The target is the acyl-CoA thioester hydrolase YbgC from an unclassified Candidatus Izimaplasma.

Target sequence: MIHKKKLELRYSDSDQMGVVYHANYFSFFEQGRTEMLKAFGIDYYEIENRGFIFPVRDVNCTYLKSVRLGEEIYVVTSIVKITKVRIDFSHELVTSNNELKAKGNTSIISVRKNDFSIAKMDIYLPEVYALKDKIK

Starting minibinder sequence: RIRDVEAKSLDEVLEIIADTPNLTRVIVEPRDGGEEVTLGPNEPPYELAEKLADHEDTDFRVRLEQR

Folding the sequences together gives this model.
């Protein structure tokens, strides 16, 4: 399962030299996985209204080449693994020519919003857990 | 009540905890030599996921204390 989102880079995303701040890359990853899930019918807002959220367990990023304002940049997102309690994502930042700028991974855990107790997705979010059958 | 359970991954530890009602304490020991982690009744199990993330694919001994 792969999803590609064009990023809208803003002047506030960059330093005085037009180089995009590395800290913003995690936000780009988040935008990618949010849009990916939405494209497969999974809306975080609806899930939160049902009392569940997905805090990040861990995230990493390898910075290969700088990103500058004016470049056409995409976040490419893949679901790598879904367990009853966790979703693992892979991310890439690429140009329109598929030049790799950065790559990373995110793991998120399904929990109840009110107390952060573990919410097993096979029971409470079966539509999310069903996506595991579409991963190769 | 006190029982010990083996788990094959961090995910399985979290599943066992999610399936166990009325827990008063949980002690989780990674079999790879990592530090054990103890959760009391008012601590969210999500903290185990963060503290043991580097050990996610190892075996664990899980001690469950229930009311």
């Amino acid at each position: 399962m792969i999803h590609k989102k064009k990023l809208e880079l803003r002047y506030s995303d960059s330093d005085q030299m037009g180089v995009v701040y590395h800290a913003n890359y995690f936000s780009f990853f988040e935008q990618g996985r949010t849009e990916m899930l939405k494209a497969f019918g999974i809306d975080y807002y609806e899930i939160e209204n049902r009392g569940f959220i997905f805090p990040v367990r861990d995230v990493n990023c390898t910075y290969l080449k700088s990103v500058r304002l004016g470049e056409e940049i995409y976040v490419v997102t893949s679901i790598v693994k879904i367990t009853k309690v966790r979703i693992d994502f892979s991310h890439e930042l690429v140009t329109s020519n598929n030049e790799l700028k950065a790559k990373g991974n995110t793991s998120i855990i399904s929990v109840r919003k009110n107390d952060f107790s573990i919410a097993k997705m096979d029971i409470y979010l079966p539509e999310v857990y069903a996506l595991k059958d579409k991963i190769k | 009540r006190i029982r010990d359970v083996e788990a094959k991954s961090l995910d399985e530890v979290l599943e066992i905890i999610a399936d166990t009602p009325n827990l008063t304490r949980v002690i989780v020991e990674p079999r790879d030599g990592g530090e054990e982690v103890t959760l009391g009744p008012n601590e969210p199990p999500y903290e185990l996921a963060e503290k043991l993330a580097d050990h996610e694919d190892t075996d664990f001994r899980v001690r469950l204390e229930q009311r």

All structures and outcomes described here come from computation, and none is an experimental measurement.

## G40D/E56P

Q: What does G40D/E56P do in the binder's loops?

A: The mutant greatly underperforms the starting design in silico, leaving that design as the incumbent. Binder Gly40 has no steady target contact, while Glu56 forms a salt bridge with target Arg57. Proline cannot pair charges, a plausible cause, but no reliable pose emerges and neither replacement is isolated.

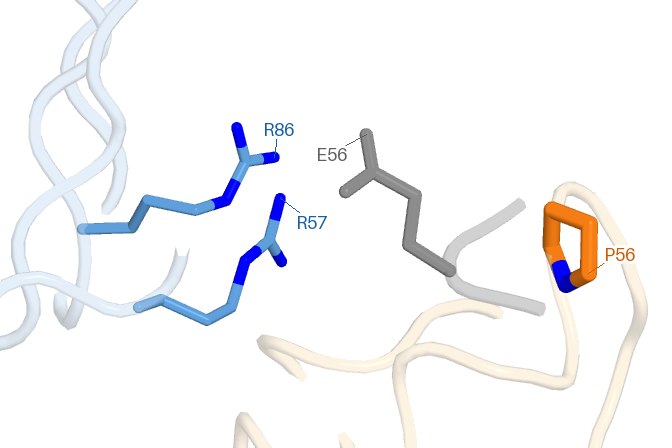
E56P overlaid on the earlier pose near target Arg57 and Arg86, with the old side chain gray, the new one orange and target residues blue. Each close-up shows one of several predicted models, with close polar atoms joined by dashes; a bond that most other predictions lack is treated as absent in the text.

## D11G

Q: How does D11G fare in helix 1?

A: It is computed to be highly unfavorable. Binder Asp11 hydrogen-bonds to target Thr83, rests against Thr83 and Val85, and pairs with Arg86. Glycine has no side chain for these jobs and may also loosen the helix.

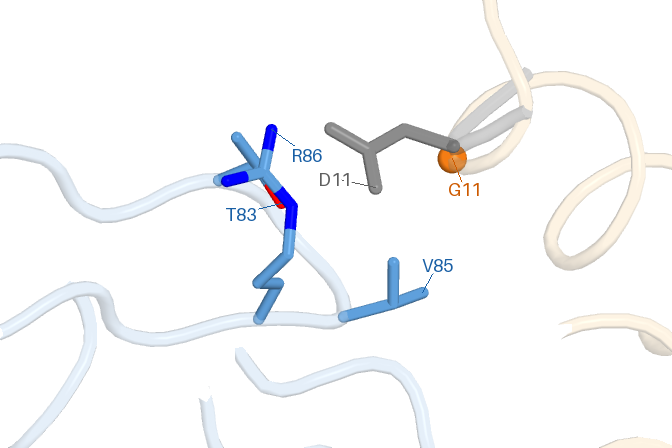
D11G overlaid on the earlier pose beside target Thr83, Val85 and Arg86.

## L14Q/A18R

Q: What about L14Q/A18R, further along that helix?

A: The pair is expected to hurt. In the incumbent, Leu14 touches target Val85 and Ile118, and Ala18 touches target Ile118 and Lys120. The mutant docks differently: its Gln14 lies against target Ser117 and Ile118, hydrogen-bonding to the latter's backbone, while its Arg18 pairs with target Asp115. These polar contacts apparently do not make up for the original nonpolar fit.

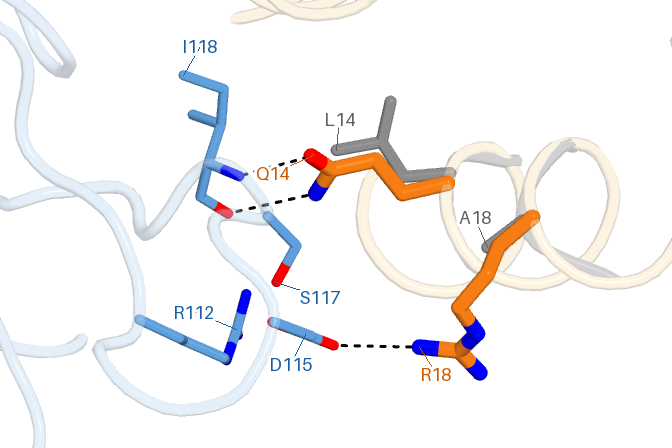
L14Q/A18R near target Asp115, Ser117 and Ile118, with the old binder laid onto the new pose.

## D19E/A49Q

Q: What happens with D19E/A49Q, one replacement in each helix?

A: It underperforms badly in silico. Binder Asp19 normally makes a salt bridge with target Lys120, and binder Ala49 sits against target Arg57 and Ile109. Longer side chains might misalign the bridge or crowd the packing, though the mutant's placement is too uncertain to tell.

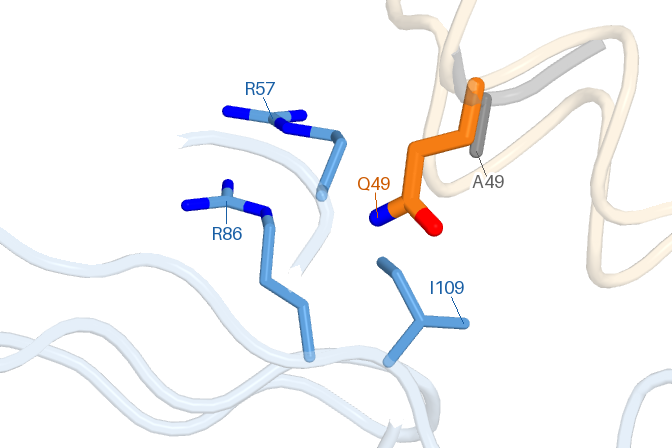
A49Q overlaid on the earlier pose near target Arg57, Arg86 and Ile109.

## Y46L

Q: How does Y46L, in helix 2, compare?

A: It outperforms the starting design in silico and becomes the incumbent. Leucine keeps tyrosine's contacts with target Pro55, Ile109 and Phe116, giving up Val111 and a hydrogen bond to the Val56 backbone. Binder Pro45 now reaches target Ile118, and binder Glu50 reaches target Arg57, while binder Asp19 and Ala49 lose their packing against target Lys120 and Ile109, respectively. The smaller side chain may let the helix settle better on this nonpolar patch.

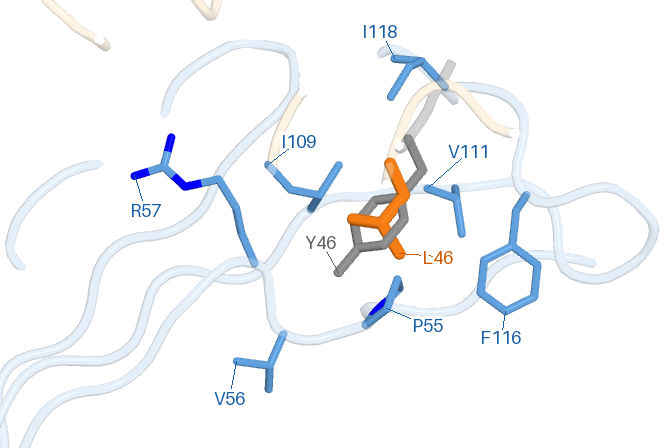
Y46L among target Pro55, Val56, Ile109, Val111 and Phe116.

## I17L

Q: What does adding I17L in helix 1 do?

A: The computed result is about the same, and the replacement is not kept. Neither side chain steadily touches the target, which fits a neutral exchange of similar hydrophobic residues.

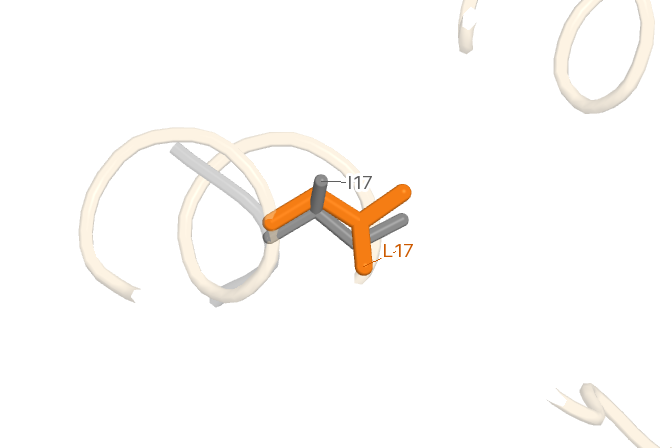
I17L, with no target residue close enough to draw.

## L14V/E56D

Q: How does L14V/E56D, which shortens two side chains, turn out?

A: It is expected to hurt greatly, and no dependable complex is predicted. Valine may fall short of target Val85 and Ile118, which binder Leu14 touches. Aspartate may likewise miss the salt bridges that the incumbent's Glu56 makes with target Arg57 and Arg86.

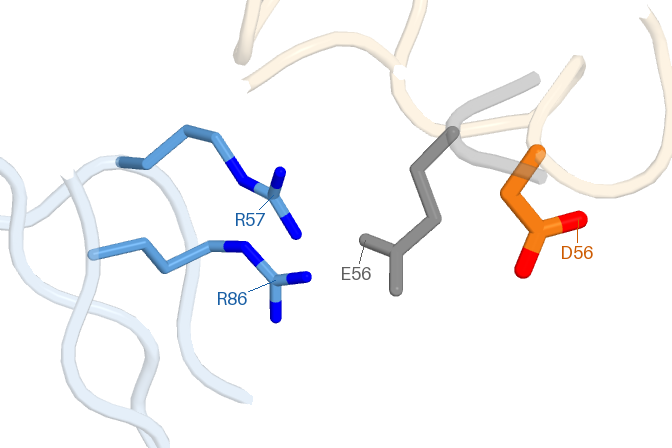
E56D overlaid on the earlier pose beside target Arg57 and Arg86.

## D11A

Q: What is the effect of D11A?

A: The mutant strongly underperforms in silico. Alanine suits helices but can neither hydrogen-bond to target Thr83 nor pair with Arg86 through its side chain. This suggests that glycine's problem here goes beyond flexibility.

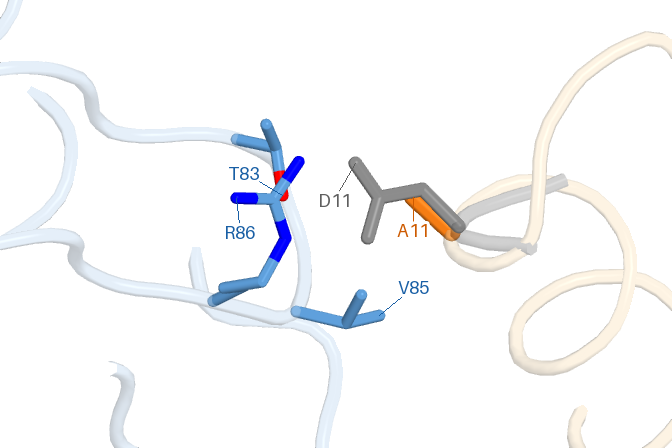
D11A overlaid on the earlier pose near target Thr83, Val85 and Arg86.

## D11Q

Q: And D11Q, which keeps the position polar?

A: This too is computed to be very unfavorable. Glutamine can form hydrogen bonds, but it is longer than aspartate and uncharged. The site formed by target Thr83, Val85 and Arg86 seems to prefer a short acid.

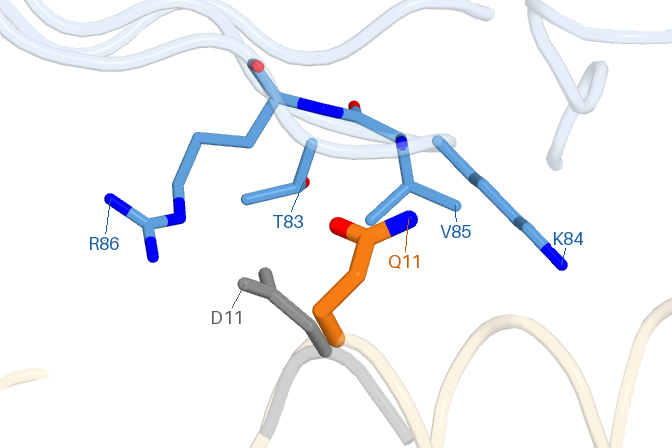
D11Q overlaid on the earlier pose by target Thr83, Lys84, Val85 and Arg86.

## L14P/E50Q

Q: Where does L14P/E50Q stand against the incumbent?

A: It underperforms by a wide margin in silico, with no trustworthy pose. Proline probably distorts helix 1 and forfeits leucine's contact with target Val85 and Ile118. Glutamine removes a charge beside target Arg57, but its share cannot be separated.

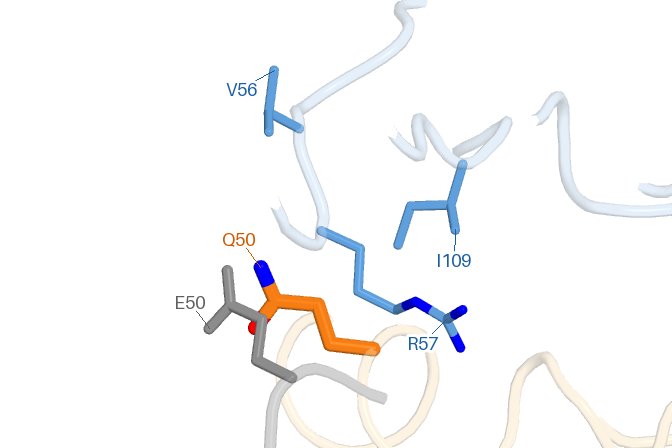
E50Q near target Val56, Arg57 and Ile109.

## E56Y

Q: What if E56Y puts an aromatic ring in the loop?

A: That is expected to hurt severely. Binder Glu56 lies near the like-charged target Asp88, yet also pairs with target Arg57 and Arg86. Losing those bridges appears to outweigh any relief from repulsion.

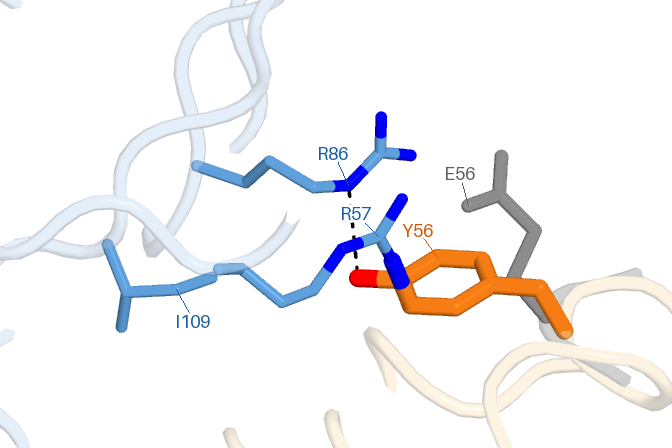
E56Y beside target Arg57, Arg86 and Ile109.

## L46E/E50M

Q: What comes of L46E/E50M in helix 2?

A: The combination is computed to be strongly unfavorable. A charge now occupies the position facing target Pro55, Ile109 and Phe116, where shedding water is probably costly. Methionine also alters the contact with target Arg57, so either replacement could contribute.

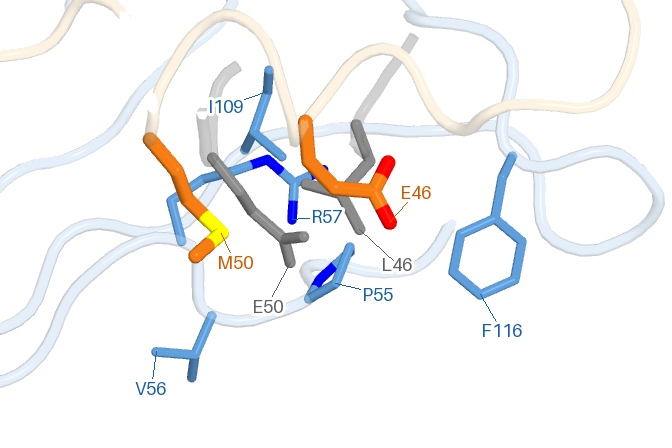
L46E/E50M with target Pro55, Arg57, Ile109 and Phe116.

## L46I/E56L

Q: How does L46I/E56L perform?

A: In silico, it underperforms heavily. Isoleucine branches nearer the backbone and may fit target Pro55, Ile109 and Phe116 differently. However, E56L removes the salt bridges to target Arg57 and Arg86, which might suffice to explain the result.

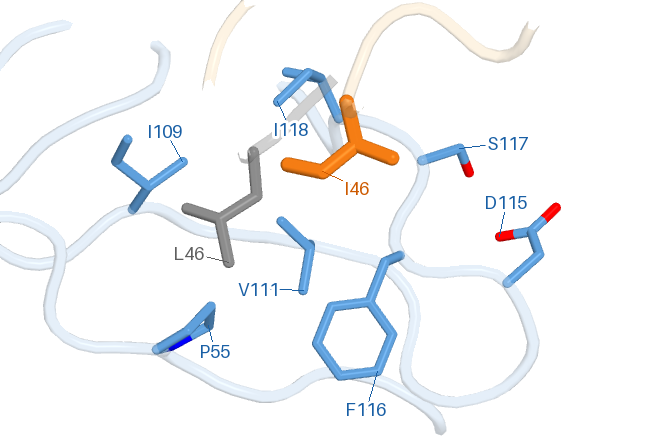
L46I among target Pro55, Ile109, Val111 and Phe116.

## D19E/A49E

Q: What do the two glutamates of D19E/A49E bring?

A: They are expected to hurt substantially. The incumbent's Asp19 pairs with target Lys120, and its Ala49 touches target Arg57. Glutamates look complementary to both, yet no convincing pose results, so size may matter more than charge. As with D19E/A49Q, the two effects remain entangled.

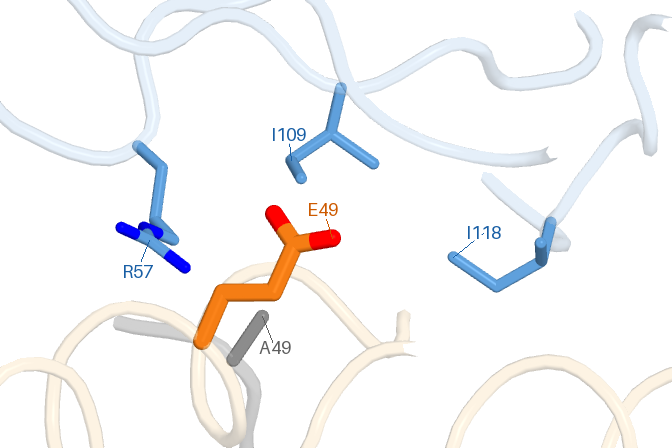
A49E overlaid on the earlier pose near target Arg57, Ile109 and Ile118.

## E50D

Q: What follows from E50D, which keeps the charge in helix 2?

A: It is computed to be highly unfavorable. Binder Glu50 leans against target Arg57. Aspartate has less reach and suits helices less well, though this contact alone hardly explains so large an effect.

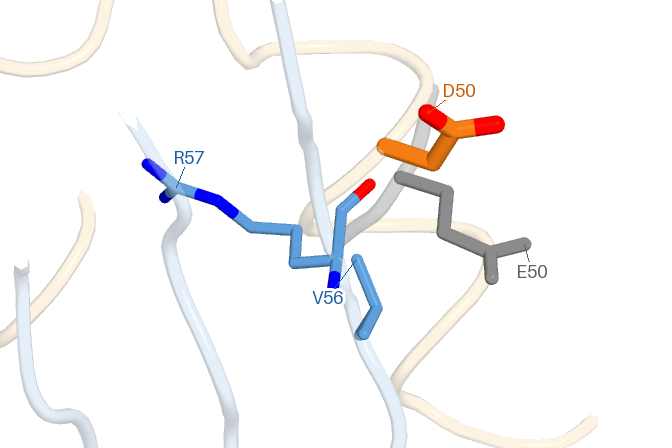
E50D beside target Val56 and Arg57.

## D11E/L14I

Q: What about D11E/L14I, which preserves each residue's chemical class?

A: The mutant sharply underperforms in silico and cannot be placed reliably. Glutamate may overshoot target Thr83 and Arg86, while isoleucine presents a different shape to target Val85 and Ile118. Geometry seems important at one or both positions.

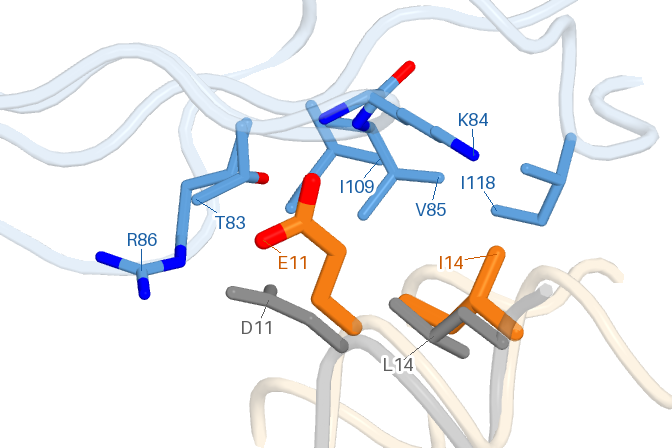
D11E/L14I overlaid on the earlier pose by target Thr83, Val85, Arg86 and Ile118.

## T24R/E50R

Q: What do the two arginines of T24R/E50R do?

A: The mutant greatly outperforms the incumbent in silico and takes its place. Binder Arg50 still lies against target Arg57 and adds a hydrogen bond to the target's Val56 backbone, while binder Asp19 regains its packing against target Lys120. Binder position 24, in strand 2, has no steady target contact before or after. Arg50's long reach is therefore the likelier explanation, although neither replacement is tested alone.

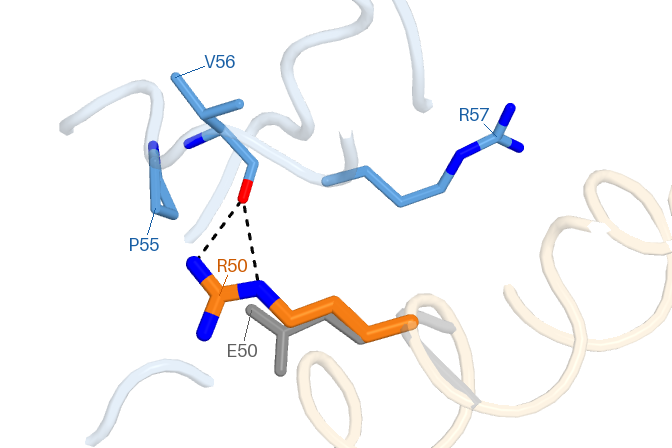
E50R with target Pro55, Val56 and Arg57.

## What the target wants

The best design overall carries T24R/Y46L/E50R and far outperforms the start in silico, with a confidently predicted interface.

Final sequence: RIRDVEAKSLDEVLEIIADTPNLRRVIVEPRDGGEEVTLGPNEPPLELARKLADHEDTDFRVRLEQR

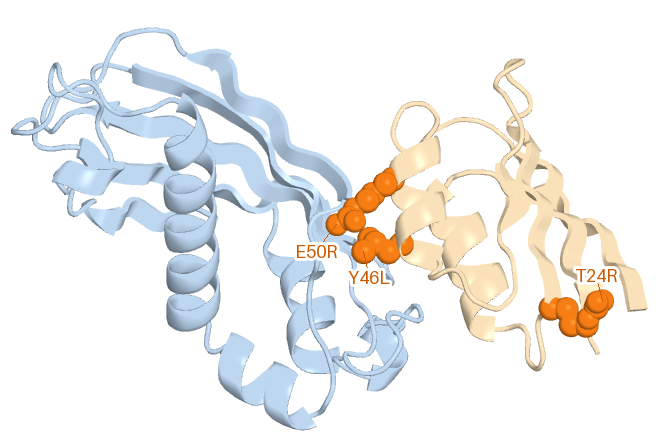
The final complex, with the target pale blue, the binder pale orange and side chains that differ from the start as orange spheres.

On helix 1, the predictions favor a short acid at binder position 11, facing target Thr83, Val85 and Arg86. They also support keeping nonpolar Leu14 and Ala18 against target Ile118, and Asp19 opposite target Lys120, though that evidence comes from paired replacements.

On helix 2 and the following loop, they favor leucine at 46 for the target's Pro55, Ile109 and Phe116 patch, probably a small residue at 49, and glutamate at 56 to pair with target Arg57. At 50 they favor a long side chain, with arginine, tested alongside T24R, reaching the target's Val56 backbone.

The predictions argue against removing the acids at 11 and 56 or shortening residue 50 and, less directly, against proline in helix 1 or a charge at 46. Even chemically similar replacements deserve caution where they touch this target.